Researcher: A phenylalanine sits in the middle of this site, on a helix lined with charged side chains. The target is the lactose/cellobiose-specific IIB subunit of a phosphotransferase system from Bacillota, and the binder is a nanobody.

Target sequence: MKILIVCNAGMSTGIMQIKLQKCIESDGQKASVEAIPLTEIEQNLEGTDIILLGPQVRFAEDEIKRMTKNSIPVFSIDIQDFGLMRAENVWQQIKKELSKK

Starting nanobody: QLQLQESGPGLVKPSETLSLTCTVSGGSVSEYVYIWGWIRQPPGKGLEWIGHIDSREDAFYNPSLENRVTISVDTSKNQFSLKLSSVTAADTAVYYCARIALRTIRGRIELLYYRGQGTLVTVSS

Predicted structure:
Amino acid sequence: MKILIVCNAGMSTGIMQIKLQKCIESDGQKASVEAIPLTEIEQNLEGTDIILLGPQVRFAEDEIKRMTKNSIPVFSIDIQDFGLMRAENVWQQIKKELSKK
Amino acid sequence: QLQLQESGPGLVKPSETLSLTCTVSGGSVSEYVYIWGWIRQPPGKGLEWIGHIDSREDAFYNPSLENRVTISVDTSKNQFSLKLSSVTAADTAVYYCARIALRTIRGRIELLYYRGQGTLVTVSS
Repeated sequence: MKILIVCNAGMSTGIMQIKLQKCIESDGQKASVEAIPLTEIEQNLEGTDIILLGPQVRFAEDEIKRMTKNSIPVFSIDIQDFGLMRAENVWQQIKKELSKK
Repeated sequence: QLQLQESGPGLVKPSETLSLTCTVSGGSVSEYVYIWGWIRQPPGKGLEWIGHIDSREDAFYNPSLENRVTISVDTSKNQFSLKLSSVTAADTAVYYCARIALRTIRGRIELLYYRGQGTLVTVSS
């Protein structure tokens, strides 16, 4: 599966990306976790199964849903989970959102 | 018509706190689709993002400044503010407040900035 993390160009996203990748692998799943800036989202939509928004860009959620015509699940990462690098909580939310398909 | 107006002292002494307010008219700081930011331009240099605050009142800062900066909002006055502590001469700049929004044009996301006229703050003894 392909997971996009959308952020402002920020340093903390790389740590979350790495931790989330490890968390998914530890759960026996194969995934690609890619972190991109908000302005590059349209170039990265192909093959994407879910979009996660960093807290800094959560104001963009409704516009991203409109741009994708609700074809891809979108959620904003909880501000505490992002700040504390709680990748397991993020992975559980991903699984919850993907089960709704 | 949306207007953003910066206000505050134009002269601040080194080690003190720079304090600016942005008054918003013709719009609301509580509108969910916008973020409200502070940007500065030191003399002869490019624009530097300081930080922004969203409609949930969570603030996000440039990492190079984050230990000295506070951005807050006062919804009753339709204002948002900047405090930058422990200033030095390097903090001398034109300071702008801004409303930031998204627009999708031809399938591309663009950031749209609506910026105030700016206010010069000089840090000097």

How do they meet?

Modeller: Every structure and binding outcome here is a computational estimate, and none has been measured. Numbering runs sequentially along each chain, with no antibody scheme. That phenylalanine, target F59, lies against the binder's I35 in CDR1 and L102 in CDR3. CDR2 covers target P55, Q56, R58 and I79, while CDR3 extends over target L38, I41, E63 and M67.

Researcher: Taking this as the working design, what does D58M in CDR2 do?

Modeller: It is predicted to be harmful. The binder's D58 forms a salt bridge with target R58 and rests against target I79, whereas the mutant cannot be placed with confidence. Methionine could offer nonpolar contact, but it lacks the charge that probably matters beside this arginine. D58 stays.

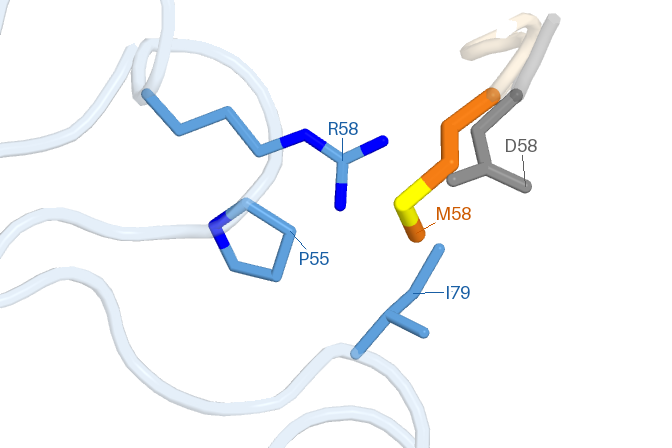
D58M overlaid on the earlier pose near target P55, R58 and I79, with the old side chain gray, the new one orange and target residues blue. These views use one predicted model apiece and draw its polar contacts as dashes; only those that persist from model to model count as bonds in the text.

Researcher: And F60H, in the same loop?

Modeller: This substitution is also predicted to be harmful. The binder's F60 lies across target P55, Q56 and I79, and with histidine no reliable binding arrangement emerges. A smaller, more polar ring may be a poor partner for proline and isoleucine, so the working design keeps phenylalanine.

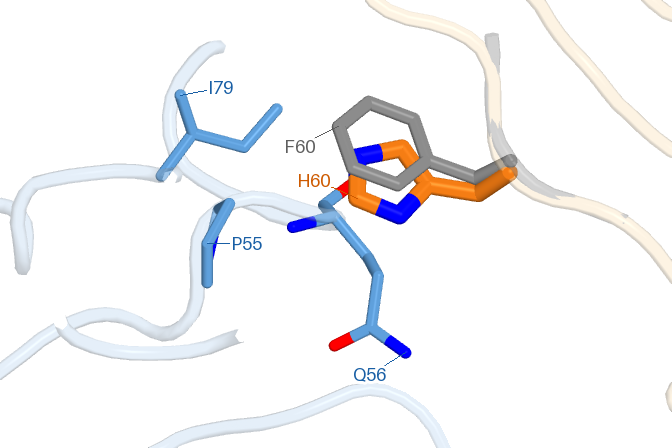
F60H overlaid on the earlier pose, beside target P55, Q56 and I79.

Researcher: What about R108K in CDR3?

Modeller: It is predicted to be harmless, with no real gain. The binder's R108 only grazes target E42, while lysine settles against it. Both are positive, which may make them interchangeable beside a glutamate. The working design retains arginine.

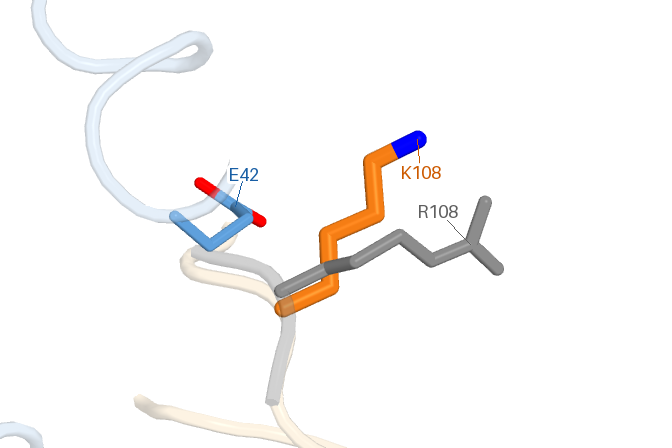
R108K beside target E42.

Researcher: How does Y32W in CDR1 fare?

Modeller: The prediction is that it is harmful. The binder's Y32 leans on target D62 and hydrogen bonds to it, but the mutant's placement is uncertain. Tryptophan is bulkier and has no hydroxyl, so it may not meet the carboxylate in the same way. Y32 stays.

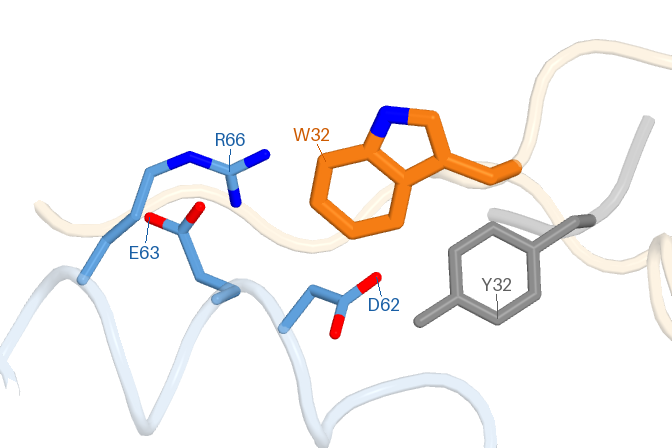
Y32W with target D62, E63 and R66.

Researcher: Back at binder position 108, what happens with R108E?

Modeller: Reversing the charge is predicted to be harmful. Arginine lies at the edge of target E42, and the glutamate mutant has no dependable modelled complex. Repulsion between the acids is a reasonable inference, given that lysine is tolerated. R108 remains.

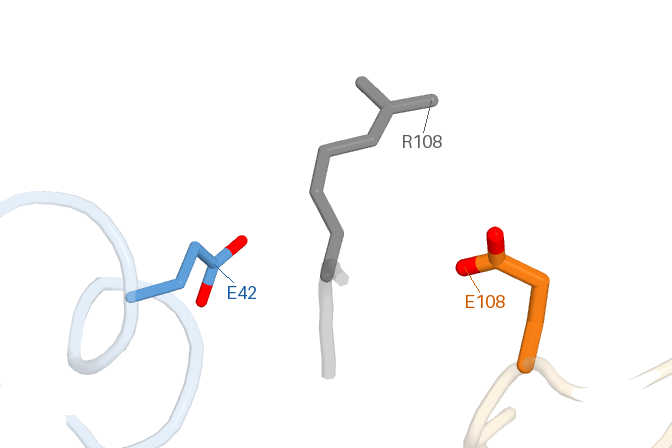
R108E overlaid on the earlier pose, near target E42.

Researcher: What does V33G do in CDR1?

Modeller: It is predicted to be helpful, and this mutant becomes the working design. Valine and glycine each make only faint contact with target F59, so the contacts do not explain the gain. Glycine may relieve crowding or allow a backbone shape that a branched side chain resists.

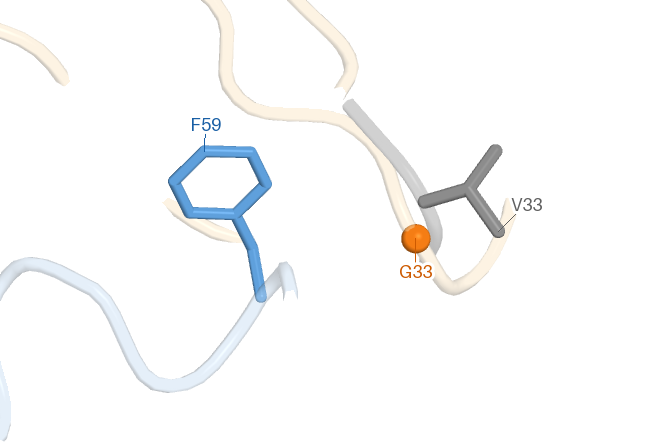
V33G near target F59.

Researcher: With G33 in place, what about T104L in CDR3?

Modeller: That is predicted to be very harmful. The binder's T104 hydrogen bonds to target E63 through both side chain and backbone, and the mutant has no convincing fit. Leucine removes the hydroxyl and puts a larger, nonpolar group beside a carboxylate, which probably accounts for the loss. T104 stays.

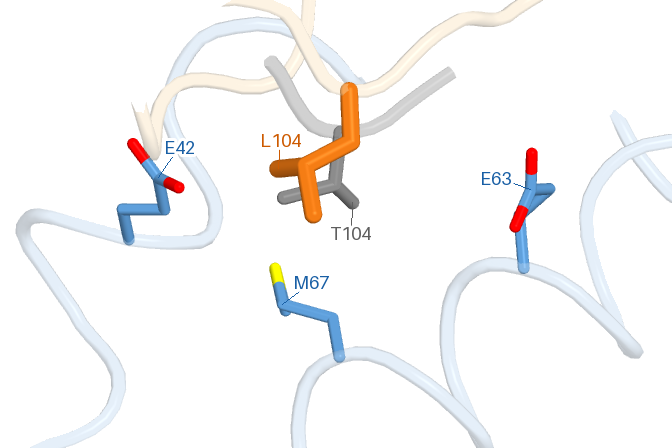
T104L with target E42, E63 and M67.

Researcher: And G33W, at the position that just changed?

Modeller: Tryptophan is predicted to be severely harmful there. Glycine just brushes target F59, while the mutant cannot be positioned reliably. With glycine ahead of valine and tryptophan far behind glycine, the position seems to have little room for a side chain. G33 is kept.

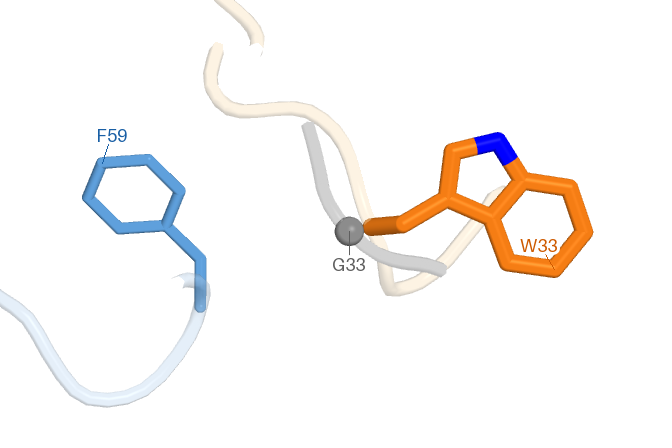
G33W near target F59.

Researcher: What comes of H52N in CDR2?

Modeller: It is predicted to be very harmful, so histidine stays. In the working design, H52 makes only glancing contact with target Q56, yet with asparagine the whole arrangement becomes uncertain. So light a contact does not explain so large a loss.

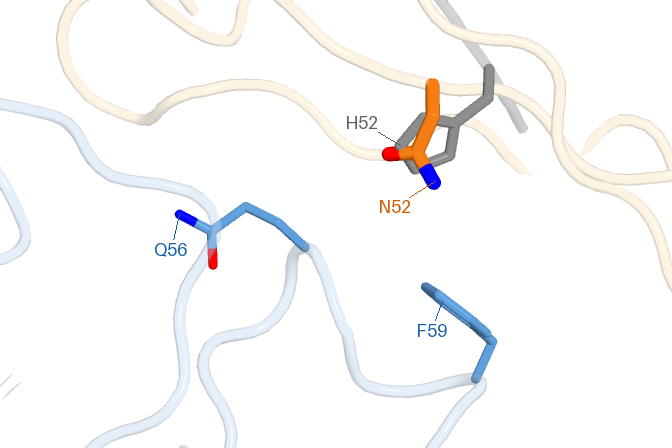
H52N with target Q56 and F59.

Researcher: How about R56Y, further along CDR2?

Modeller: This one is predicted to be harmless, about level with the working design. The binder's R56 presses against target R58 despite their like charges. Tyrosine keeps the contact without the charge, and binder R108 gains a backbone hydrogen bond to target E42. Since nothing improves overall, the apparent repulsion may cost little. R56 is retained.

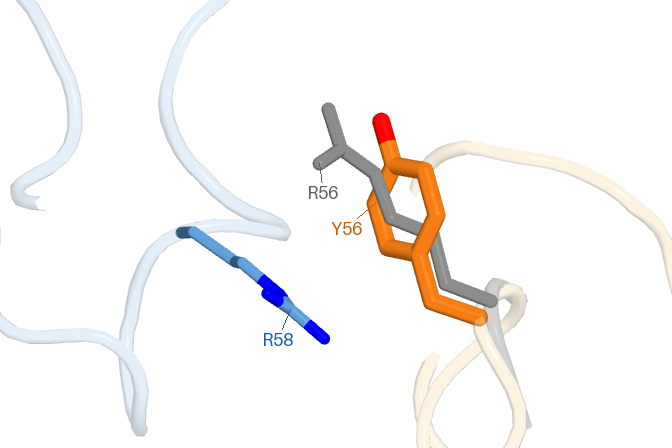
R56Y beside target R58.

Researcher: What does L111E in CDR3 do?

Modeller: The substitution is predicted to be strongly harmful. The binder's L111 sits at the fringe of target L38 and F59, and the mutant yields no trustworthy complex. A charge is probably costly beside these nonpolar groups, where it would lose water without gaining a partner. Leucine stays.

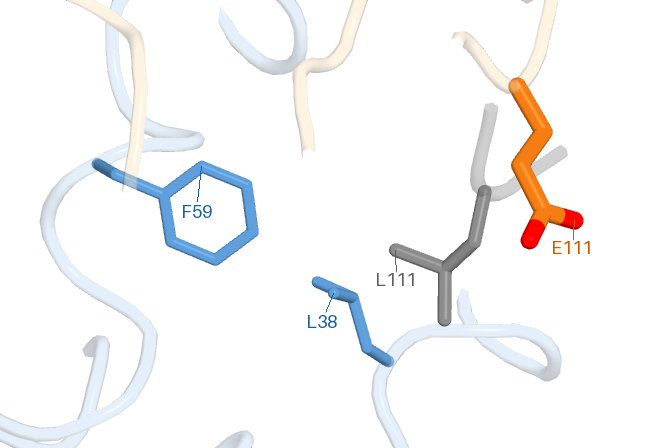
L111E overlaid on the earlier pose, near target L38 and F59.

Researcher: And Y34V in CDR1?

Modeller: It too is predicted to be very harmful. The binder's Y34 scarcely reaches target F59, but with valine the nanobody's placement is unresolved. Target contacts offer little explanation, though the tyrosine might support the binder's own loops. The working design keeps it.

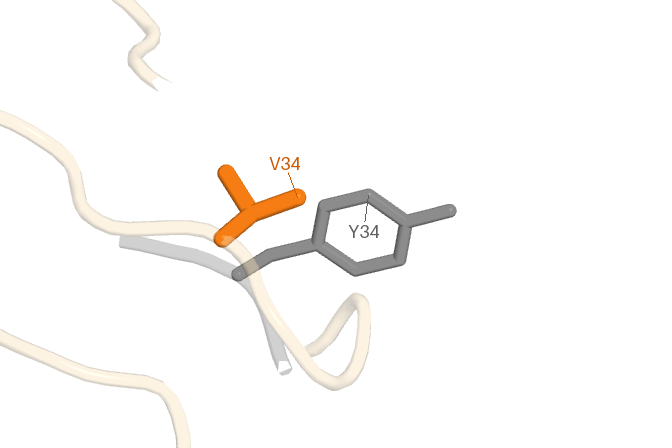
Y34V, with no target residue close enough to be drawn.

Researcher: What happens with L102A in CDR3?

Modeller: Alanine is predicted to be very helpful, and it joins G33 in the working design. Just before this substitution, L102 lies against target A60, E63 and I64, whereas A102 meets target F59 and A60. Elsewhere, binder T104, R108 and I109 gain packing against target M67, E42 and L38, respectively, although I109 loses a backbone hydrogen bond to E42. The shorter side chain plausibly lets the rest of the loop settle more snugly on the target.

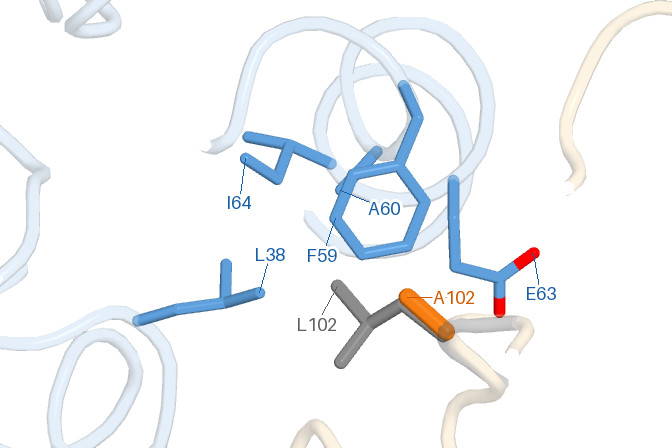
L102A among target L38, F59, A60, E63 and I64.

Researcher: On that background, how does H52T fare?

Modeller: It is predicted to be harmless but no better, so H52 stays. Histidine lightly touches target Q56, and threonine makes no lasting contact with the target. Histidine therefore seems dispensable here. The contacts do not show why asparagine fares so differently, and the two mutants also differ at binder position 102.

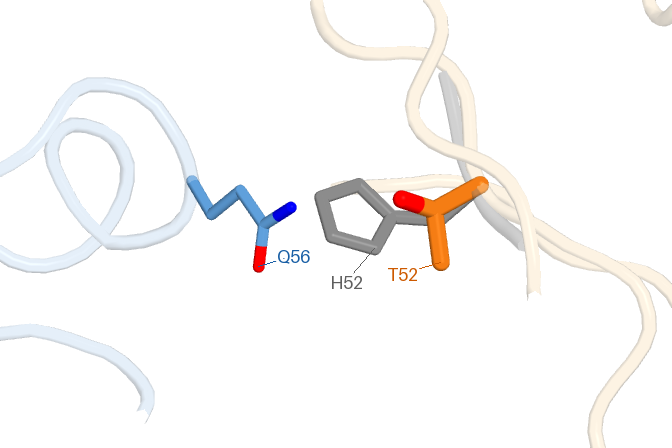
H52T near target Q56.

Researcher: What about D54G in CDR2?

Modeller: That substitution is predicted to be very harmful. The binder's D54 forms a salt bridge with target R58, while glycine has no consistent target contact. Binder R56 and D58 also lose their packing against that arginine, and binder I109 loses its packing against target I41. The aspartate appears to organize the neighbouring contacts, although added flexibility from glycine could contribute. D54 is kept.

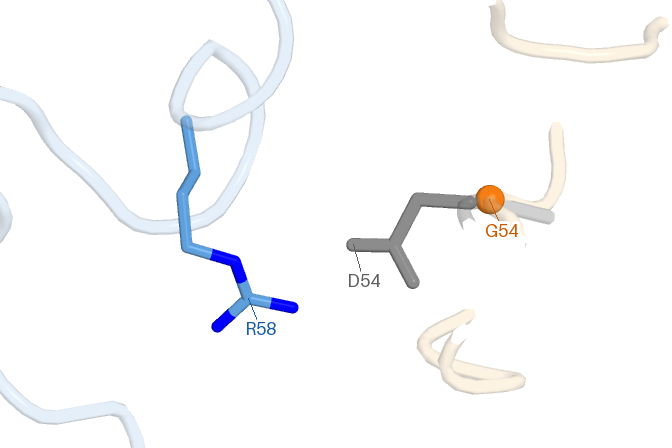
D54G beside target R58.

Researcher: And F60L?

Modeller: Leucine is predicted to be strongly harmful. It still meets target P55 and Q56, but loses the contact that phenylalanine makes with target I79. Taken with the histidine mutant, this suggests that the position needs both reach and a broad nonpolar face. The binder keeps F60.

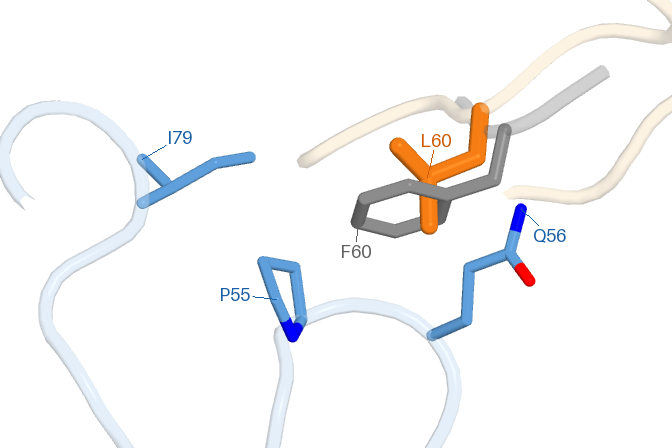
F60L with target P55, Q56 and I79.

Researcher: What does I35A do in CDR1?

Modeller: It is predicted to be helpful and enters the working design. Alanine rests against target F59, as isoleucine does. Binder I100 now packs there too, H52 gains a hydrogen bond to the backbone of target Q56, and A102 gains contact with target E63, while I109 gives up its packing on target I41. Less bulk may let the target's ring sit deeper among the loops.

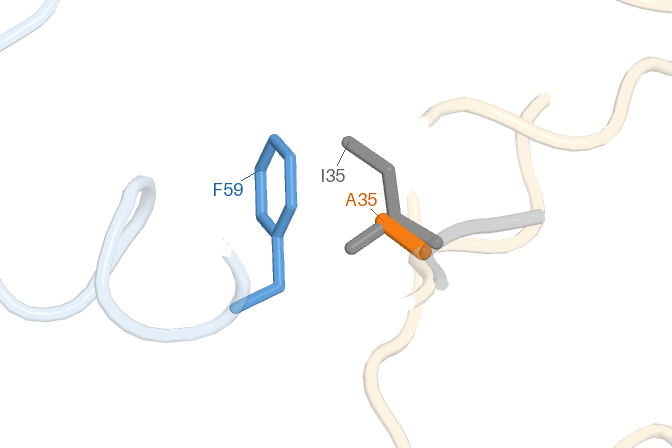
I35A beside target F59.

Researcher: Which design ranks best overall?

Modeller: The one carrying V33G, I35A and L102A, whose modelled interface is confident and whose predicted binding is far better than that of the starting nanobody.

Its sequence: QLQLQESGPGLVKPSETLSLTCTVSGGSVSEYGYAWGWIRQPPGKGLEWIGHIDSREDAFYNPSLENRVTISVDTSKNQFSLKLSSVTAADTAVYYCARIAARTIRGRIELLYYRGQGTLVTVSS

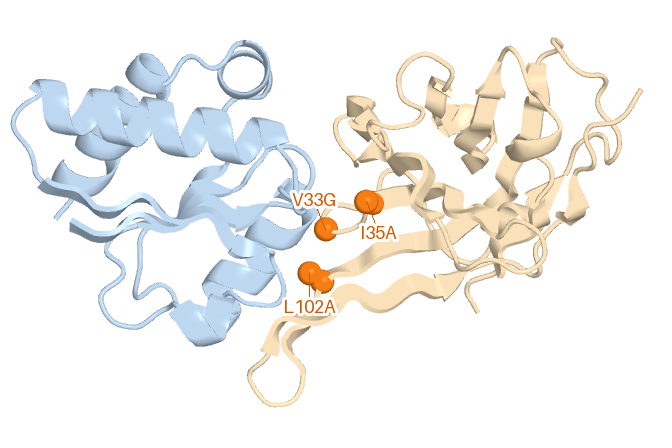
The whole final complex, with the target pale blue, the binder pale orange and side chains that differ from the start as orange spheres.

Researcher: So what does this target want from a binder?

Modeller: The predictions favor small binder residues facing the helix around target F59: glycine at 33 and alanine at 35 and 102. Larger nonpolar side chains surround them, with binder I100 and L111 against target F59, and I109 against target L38 and M67.

They also favor binder aspartates at 54 and 58 to pair with target R58, and phenylalanine at 60 to span target P55, Q56 and I79. The target's acids are matched by binder tyrosine at 32 for D62, threonine at 104 for E63, and arginine or lysine at 108 for E42. Binder position 56 accepts tyrosine, and 52 accepts threonine, at least alongside A102.

The binder changes predicted to be worth avoiding are bulk at 32 or 33, negative charge at 108 or 111, loss of either aspartate facing target R58, a smaller residue at 60 and leucine at 104. Asparagine at 52 and valine at 34 are also disfavored, so a light contact with the target does not mean that a position is free to change.